The target is the RlpA-like protein double-psi beta-barrel domain-containing protein from Lentinula.

Target sequence: MFMFRTSSFNLVLLATLFCVLEHVASSPNSTSTFEDSAAPAVTTACTGVSPDPPDFLEGEQIGWNAGFYAPGLGACGIVNTDTDFIVAMTHIVFDAYPGYDGVDCNPICNRPIVVTSRIVQGKSVEVTVTDDCVACGNNEIQLSPAAFEQLADESEGLIDVSWSWAN

Starting nanobody (VHH), numbered sequentially along the chain: QVQLQESGGGLVQAGGSLRLSCAASGTTFNFAAAGWYRQAPGKEREFVATINDRGNTYYADSVKGRFTISRDNAKNTVYLQMNSLKPEDTAVYYCAVARNKGGSFDYWGQGTQVTVSS

The two are predicted to dock like this:
């Protein structure tokens, strides 16, 4: 057994030294600078889209919310701007997407979806999934500003939407 | 520049509890989301929990009901309360924050070891 506590250590000093050694394995916690230890797995831009239509989340996804954000370098390795038509998908869907291994390009990358407003009849926009949204909840997406403005004024902030794969 | 410091890791017996802390610092700081991830030896990093600036939380199924993420905005600190710990919870635990309400986590801590003995 690895635990010092199971031995005849009535000497607090020796047990303290062993516990300190266990805490020493964690002692680099006091670094004053950040290291990029868990950067996105993809280092180059993902190109193309998987040829097979997704059978994951088929049909219209009702009861979702959409906001907007300022894009940059996304989880698909693509640099996007406010004027691109793109979406950051909630990490709950992105990280669980079938065939994603956490290392290679996520098969969700570059897939188009159609997002439909549930607050203004007849408003829809087609966007490409290029990013992961870690701040999103279960049923949430974040659109580029240009895409969001097709659905609502930015003063609305977060709107009720549905979406479906554009295939 | 945001700096993240984890603490509260260590060795604990199965069934025990630990509370991890992640203190965020910088000249100005407001995060849209914070989260905890873990990585066991020889495994890929795994999602544990997130909390956003609206107070919404999400948990991996493997920890739901046992772990609780929370935040203290006055201290710029995010917590992970871990109860009913199991040997399979043994991992290095990393905190992360995102400043942007969309996109990926911007900043990561160095990690703190959690070891659950049987």

All structures and binding effects described here are computed predictions rather than measurements.

The first design carries p.Ala32Gly in CDR1, where the alanine only grazes target Ala135. Introducing it gives a large decline in predicted binding, and the starting sequence remains the parent. The variant has no reliable pose. So slight a contact does not explain the loss, although glycine may make the loop more flexible.

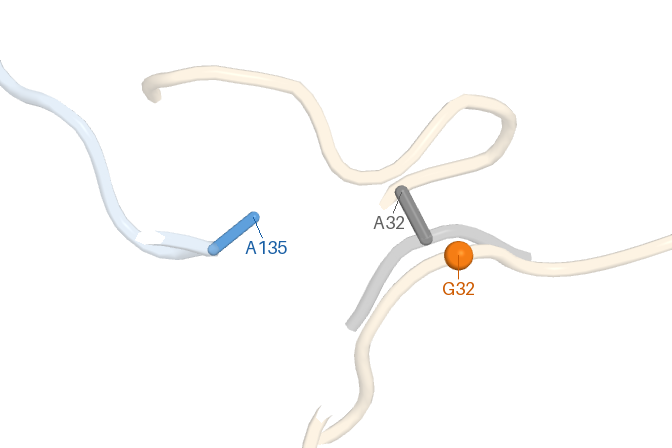
Close-up of p.Ala32Gly laid onto the parent's pose, with the old side chain gray, the new residue orange and target Ala135 blue. In every panel, a dashed line is a polar contact in that particular model; the text counts only contacts that most of the models share.

In CDR3, p.Gly103Val replaces a glycine whose backbone hydrogen-bonds to the backbones of target Asp132 and Val134. Applied to the parent, it strongly disfavors modelled binding and is not kept. No dependable pose emerges. Backbone pairing brings two chains close together, and a β-branched side chain probably obstructs that approach.

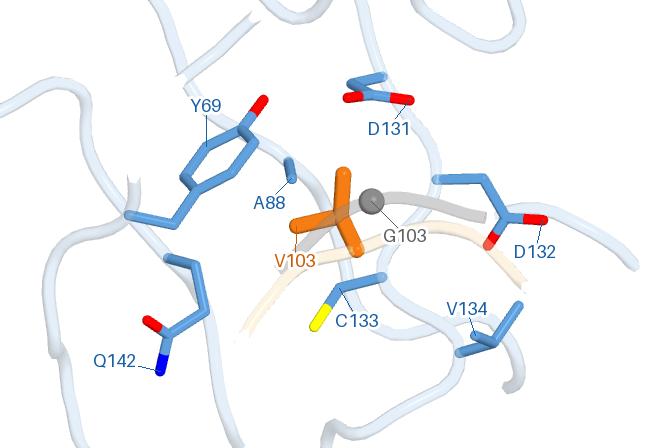
The p.Gly103Val variant laid onto the parent's pose, near target Asp132, Cys133 and Val134.

The mutation p.Gly103Ser puts a small polar residue at the same backbone-paired position. Its predicted effect on binding is detrimental, and the parent stands. Although the binder cannot be placed with confidence, the penalty is milder than with valine, which suggests that serine is less disruptive in a confined space.

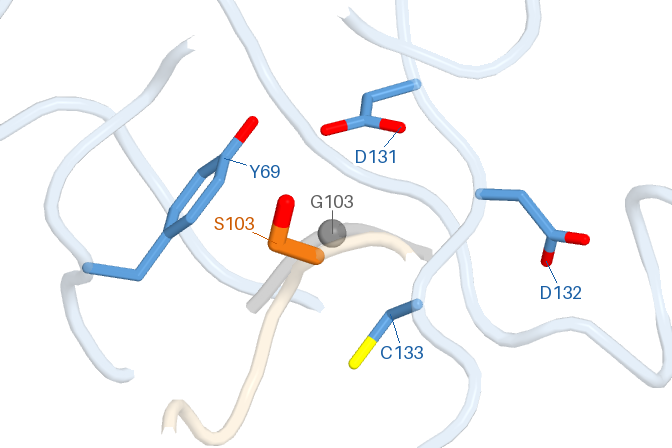
Close-up of p.Gly103Ser with target Tyr69, Asp131, Asp132 and Cys133.

In CDR2, p.Arg54Asp reverses the charge of a residue that forms a salt bridge with target Glu140. The change decreases the binder's predicted affinity and is dropped. The new contacts are uncertain, but aspartate cannot preserve the salt bridge and may be repelled by the glutamate.

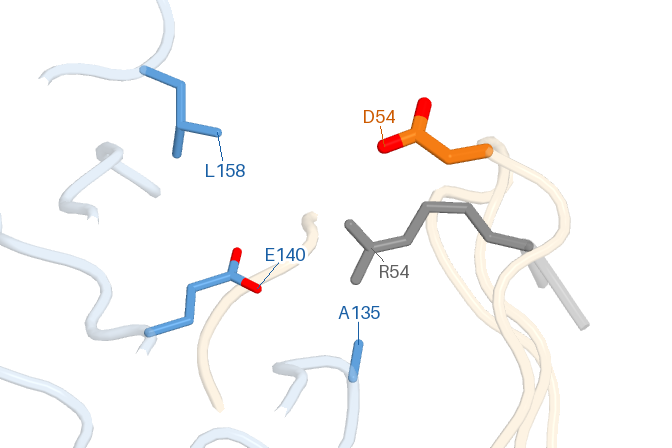
Close-up of p.Arg54Asp with target Ala135, Glu140 and Leu158.

With p.Gly103His, an imidazole ring is added where the binder's backbone meets target Asp132 and Val134. This amounts to a major downgrade in computed binding, so glycine stays. No convincing complex is obtained, plausibly because the rigid ring cannot fit while the backbones remain paired.

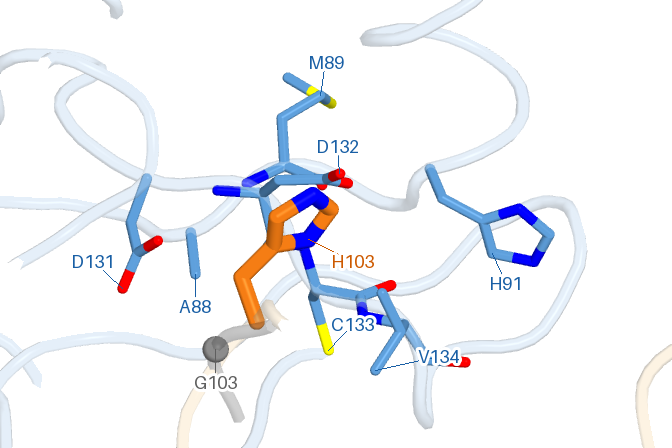
The p.Gly103His variant laid onto the parent's pose, near target Ala88, His91, Asp132 and Val134.

The design p.Ala33Trp/p.Asn100Ala alters two loops. In the parent, CDR1 Ala33 rests against target Val134 and Ala135, while CDR3 Asn100 contacts target Tyr69 and hydrogen-bonds to the backbone of target Ala70. Introducing the pair produces a steep decline in predicted binding, and neither mutation is retained. The pose is unresolved. Tryptophan may crowd a snug contact, and alanine lacks the hydrogen-bonding amide side chain, but their contributions cannot be separated.

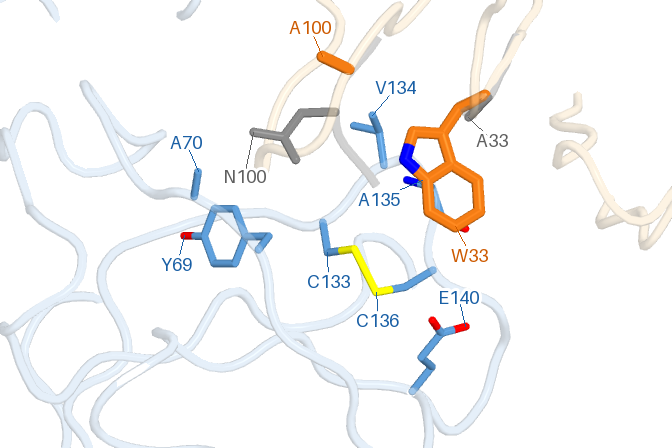
The p.Ala33Trp/p.Asn100Ala variant laid onto the parent's pose, near target Tyr69, Ala70, Val134 and Ala135.

The mutation p.Arg54Tyr exchanges the salt-bridge partner of target Glu140 for a neutral aromatic residue. Applied to the parent, it disfavors predicted binding and is set aside. No trustworthy pose is found. Since tyrosine and aspartate both fall short, loss of the positive charge is a likely common cause in this parent.

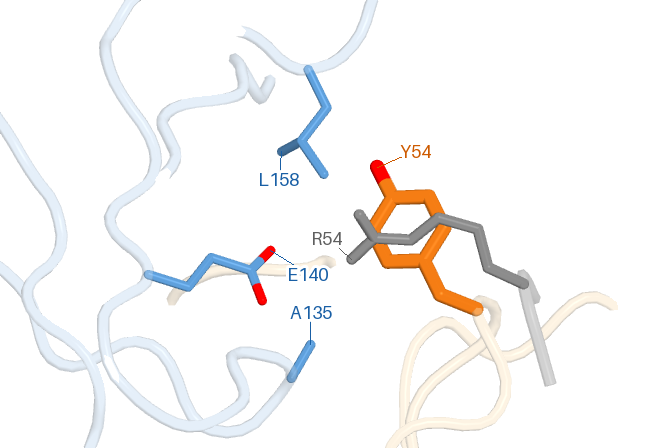
Close-up of p.Arg54Tyr with target Ala135, Glu140 and Leu158.

In p.Gly103Met, a long, flexible residue replaces the glycine paired with target Asp132 and Val134. The effect on modelled binding is strongly detrimental, leaving the parent unchanged. The contacts cannot be assigned reliably; flexibility apparently does not make up for the added nonpolar bulk.

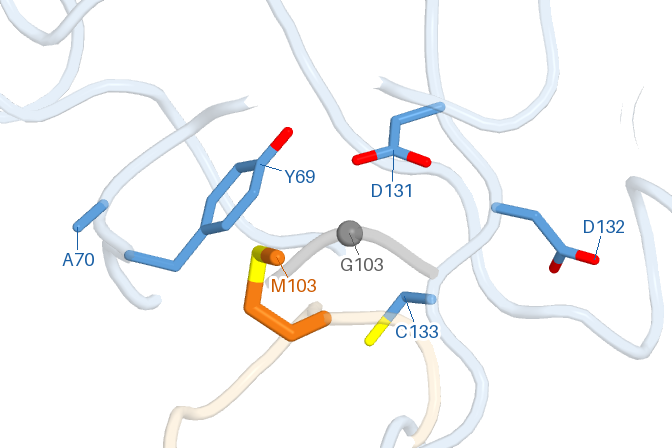
Close-up of p.Gly103Met with target Tyr69, Ala70, Asp131 and Asp132.

The design p.Gly103Leu places a branched hydrocarbon on that same hydrogen-bonded stretch of CDR3. The change sharply decreases the binder's expected affinity and is not adopted. Its binding geometry is uncertain. Like methionine, leucine may hinder backbone pairing while offering no polar partner to nearby target Asp131 and Asp132.

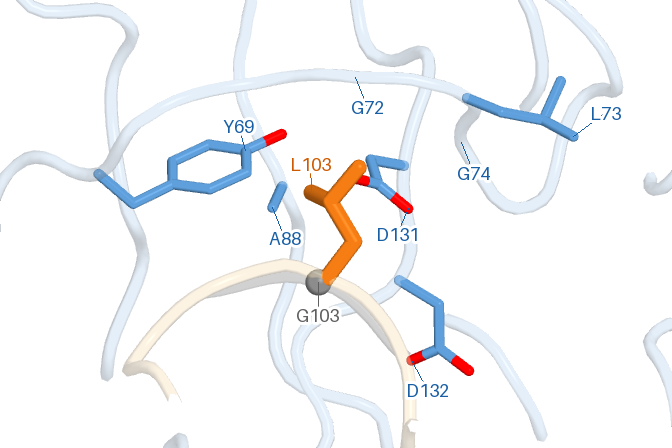
The p.Gly103Leu variant laid onto the parent's pose, near target Tyr69, Leu73, Asp131 and Asp132.

One position earlier in CDR3, p.Gly102Leu replaces a glycine in marginal contact with target Tyr69, Cys133 and Gln142. It represents a large downgrade in predicted binding and is discarded. With no credible pose to inspect, one possible reading is that leucine reaches too far for the space among these residues.

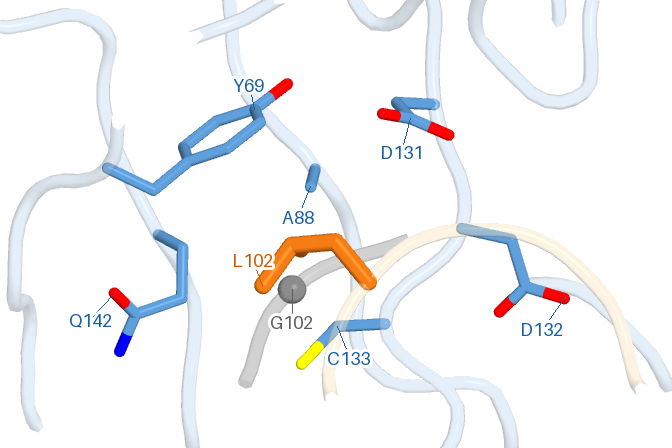
Close-up of p.Gly102Leu with target Tyr69, Cys133 and Gln142.

In CDR2, p.Tyr58Thr removes an aromatic ring that lies against target His91 and Ile92. Introducing it yields a large improvement in predicted binding, and this design becomes the parent. Thr58 hydrogen-bonds to target His91 and nestles against target Ile92 and Gly137. The pose shifts, bringing binder Phe47 onto target Ile92, while binder Ser104 loses its backbone hydrogen bond to target Asp132. The shorter side chain probably lets this face settle more closely and holds a hydroxyl at a suitable distance from the histidine.

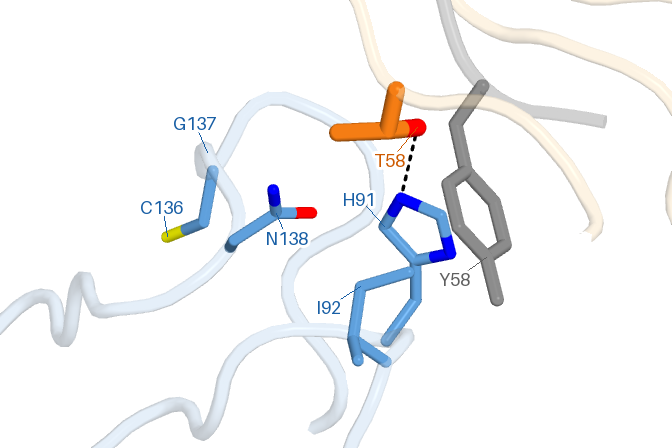
Close-up of p.Tyr58Thr with target His91, Ile92 and Gly137.

The design p.Asn56Leu/p.Gly102Val changes two lightly engaged residues: CDR2 Asn56 brushes target Gly137, and CDR3 Gly102 skims target Tyr69, Asp132 and Cys133. Applied to the parent, the pair favors modelled binding, and both mutations are carried forward. Leu56 now packs against target Gly137, and Val102 against target Tyr69 and Gln142. As the pose moves, binder Ala33 gains contact with target Val134, framework Tyr37 hydrogen-bonds to target Asp95, and framework Glu44 meets target Asp101. The salt bridge from binder Arg54 to target Glu140 is lost. Added packing may outweigh that loss, and compact valine may fit where leucine did not, but the parent has changed since then and neither mutation can be credited alone.

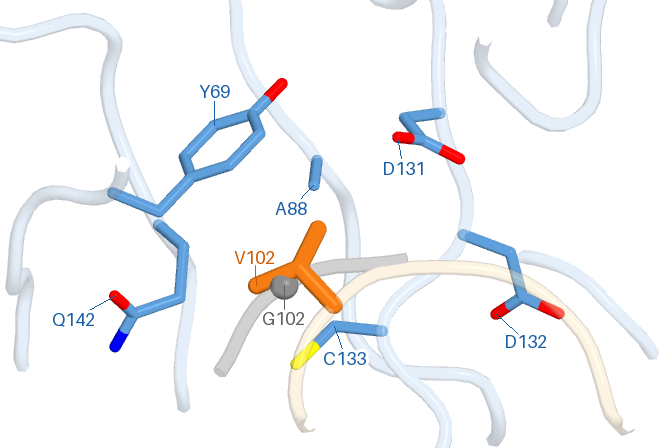
Close-up of p.Gly102Val with target Tyr69, Asp132, Cys133 and Gln142.

In this parent, p.Gly103Asp replaces a glycine that still pairs with the backbones of target Asp132 and Val134. The computed effect on binding is severely detrimental, and the mutation is rejected. No well-defined pose results. Beyond any crowding, a carboxylate would probably be repelled by target Asp131 and Asp132.

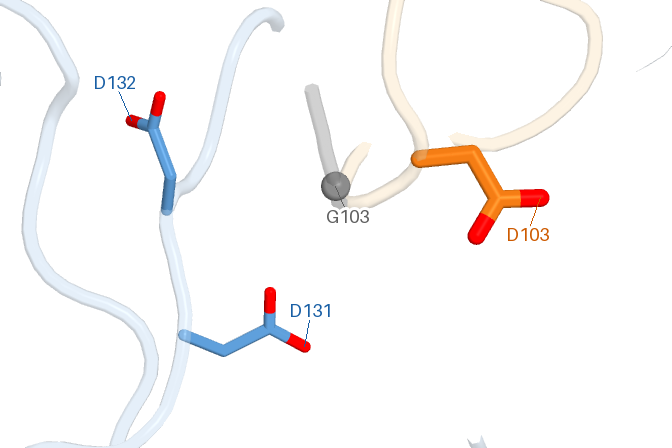
Close-up of p.Gly103Asp with target Asp131 and Asp132.

The design p.Thr58Ser/p.Gly103Asn trims a methyl group from the threonine touching target His91, Ile92 and Gly137, and adds a neutral amide side chain to the backbone-paired glycine. Together, the changes leave predicted affinity about the same, and the parent is retained. Ser58 keeps the threonine's contacts and adds target Asn138. Asn103 gives up the backbone pairing, instead hydrogen-bonding to target Asp131, against which it also packs, and to the backbone of target Leu73.

In the shifted pose, binder Asn52 hydrogen-bonds to target Glu140, while binder Arg54 regains its salt bridge and bonds to the backbone of target Ala135. The recently gained contacts of binder Ala33, Tyr37 and Glu44 disappear. One contact network seems to substitute for another, although whether asparagine is tolerated without Ser58 is unknown.

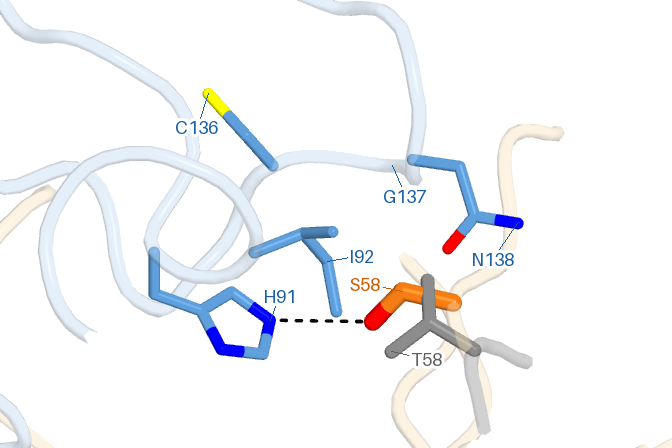
Close-up of p.Thr58Ser with target His91, Ile92, Gly137 and Asn138.

The mutation p.Leu56Gly strips away the CDR2 side chain resting on target Gly137. It counts as a downgrade in predicted binding, so leucine stays. Gly56 makes no persistent target contact, although framework Gln110 gains one with target Phe34. Leucine probably helps by covering the exposed backbone at the target's glycine, and its replacement may also loosen CDR2.

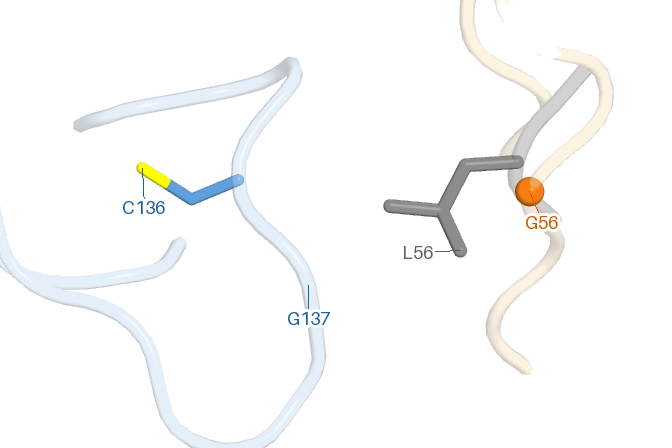
Close-up of p.Leu56Gly with target Cys136 and Gly137.

In CDR3, p.Lys101Arg replaces a lysine that, in the current parent, lies against target Ala135 and shares a backbone hydrogen bond with it. Introducing arginine brings an improvement in predicted binding, and the mutation is kept. Arg101 makes the same contacts, but the pose shifts and binder Asp106 gains a backbone hydrogen bond with target Ala39. The local contacts do not explain the gain, which may arise indirectly from repositioning of the loop.

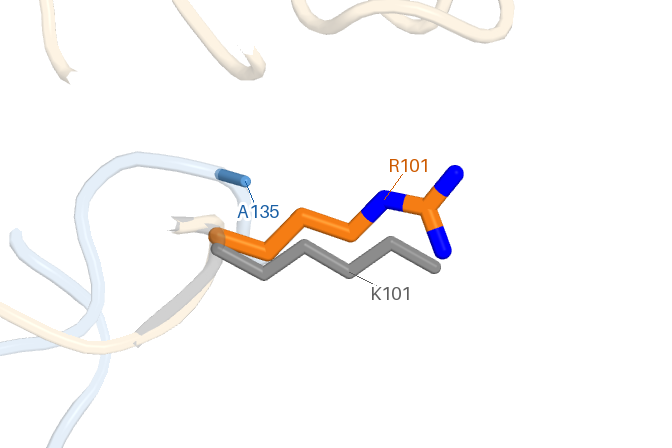
Close-up of p.Lys101Arg beside target Ala135, with the previous binder laid onto the new pose.

The best design overall is p.Asn56Leu/p.Tyr58Thr/p.Lys101Arg/p.Gly102Val. It is predicted to bind far better than the starting nanobody, and its interface is modelled with confidence.

Final sequence: QVQLQESGGGLVQAGGSLRLSCAASGTTFNFAAAGWYRQAPGKEREFVATINDRGLTTYADSVKGRFTISRDNAKNTVYLQMNSLKPEDTAVYYCAVARNRVGSFDYWGQGTQVTVSS

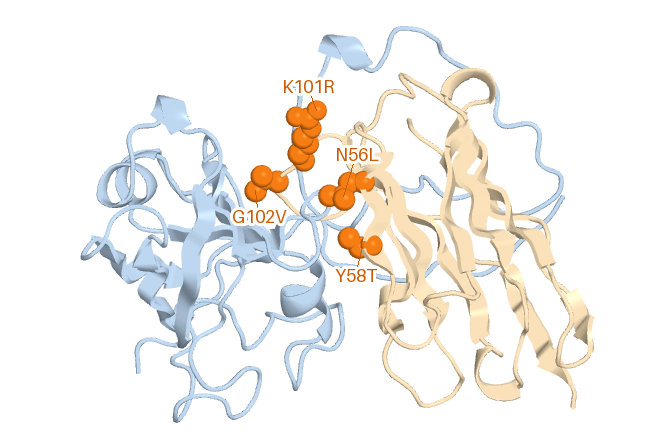
The whole final complex, with the target pale blue, the binder pale orange and the side chains that differ from the start as orange spheres.

Against this target, the predictions favor a CDR3 that pairs its backbone with the target segment from Asp132 to Ala135. Binder position 103 is best left as glycine, with compact valine at 102 facing target Tyr69, Cys133 and Gln142, and arginine preferred over lysine at 101. Binder Ala33, Asn52 and Phe105 surround target Val134 and Ala135. At target His91 and Ile92, the predictions favor a short hydroxyl-bearing residue at binder position 58, where threonine gives the largest gain, alongside binder Phe47 and Thr50. Leucine is preferred over glycine at 56, although it is not among the final pose's main contacts. Further contacts, not probed by mutation, join binder Tyr37 and Glu44 to target Asp95 and Asp101, and binder Val2, Leu4 and Asp106 through Trp108 to the target loop from Ser37 to Ala39.

The predictions disfavor every lone substitution tried at binder Gly103, especially bulky, branched or acidic ones; asparagine breaks even only alongside Ser58 in a rearranged interface. They also argue against leucine at 102, glycine at 32, and tryptophan at 33 combined with alanine at 100. Arginine at 54 appears worth keeping while it pairs with target Glu140, but that salt bridge is dispensable in poses with better predicted binding.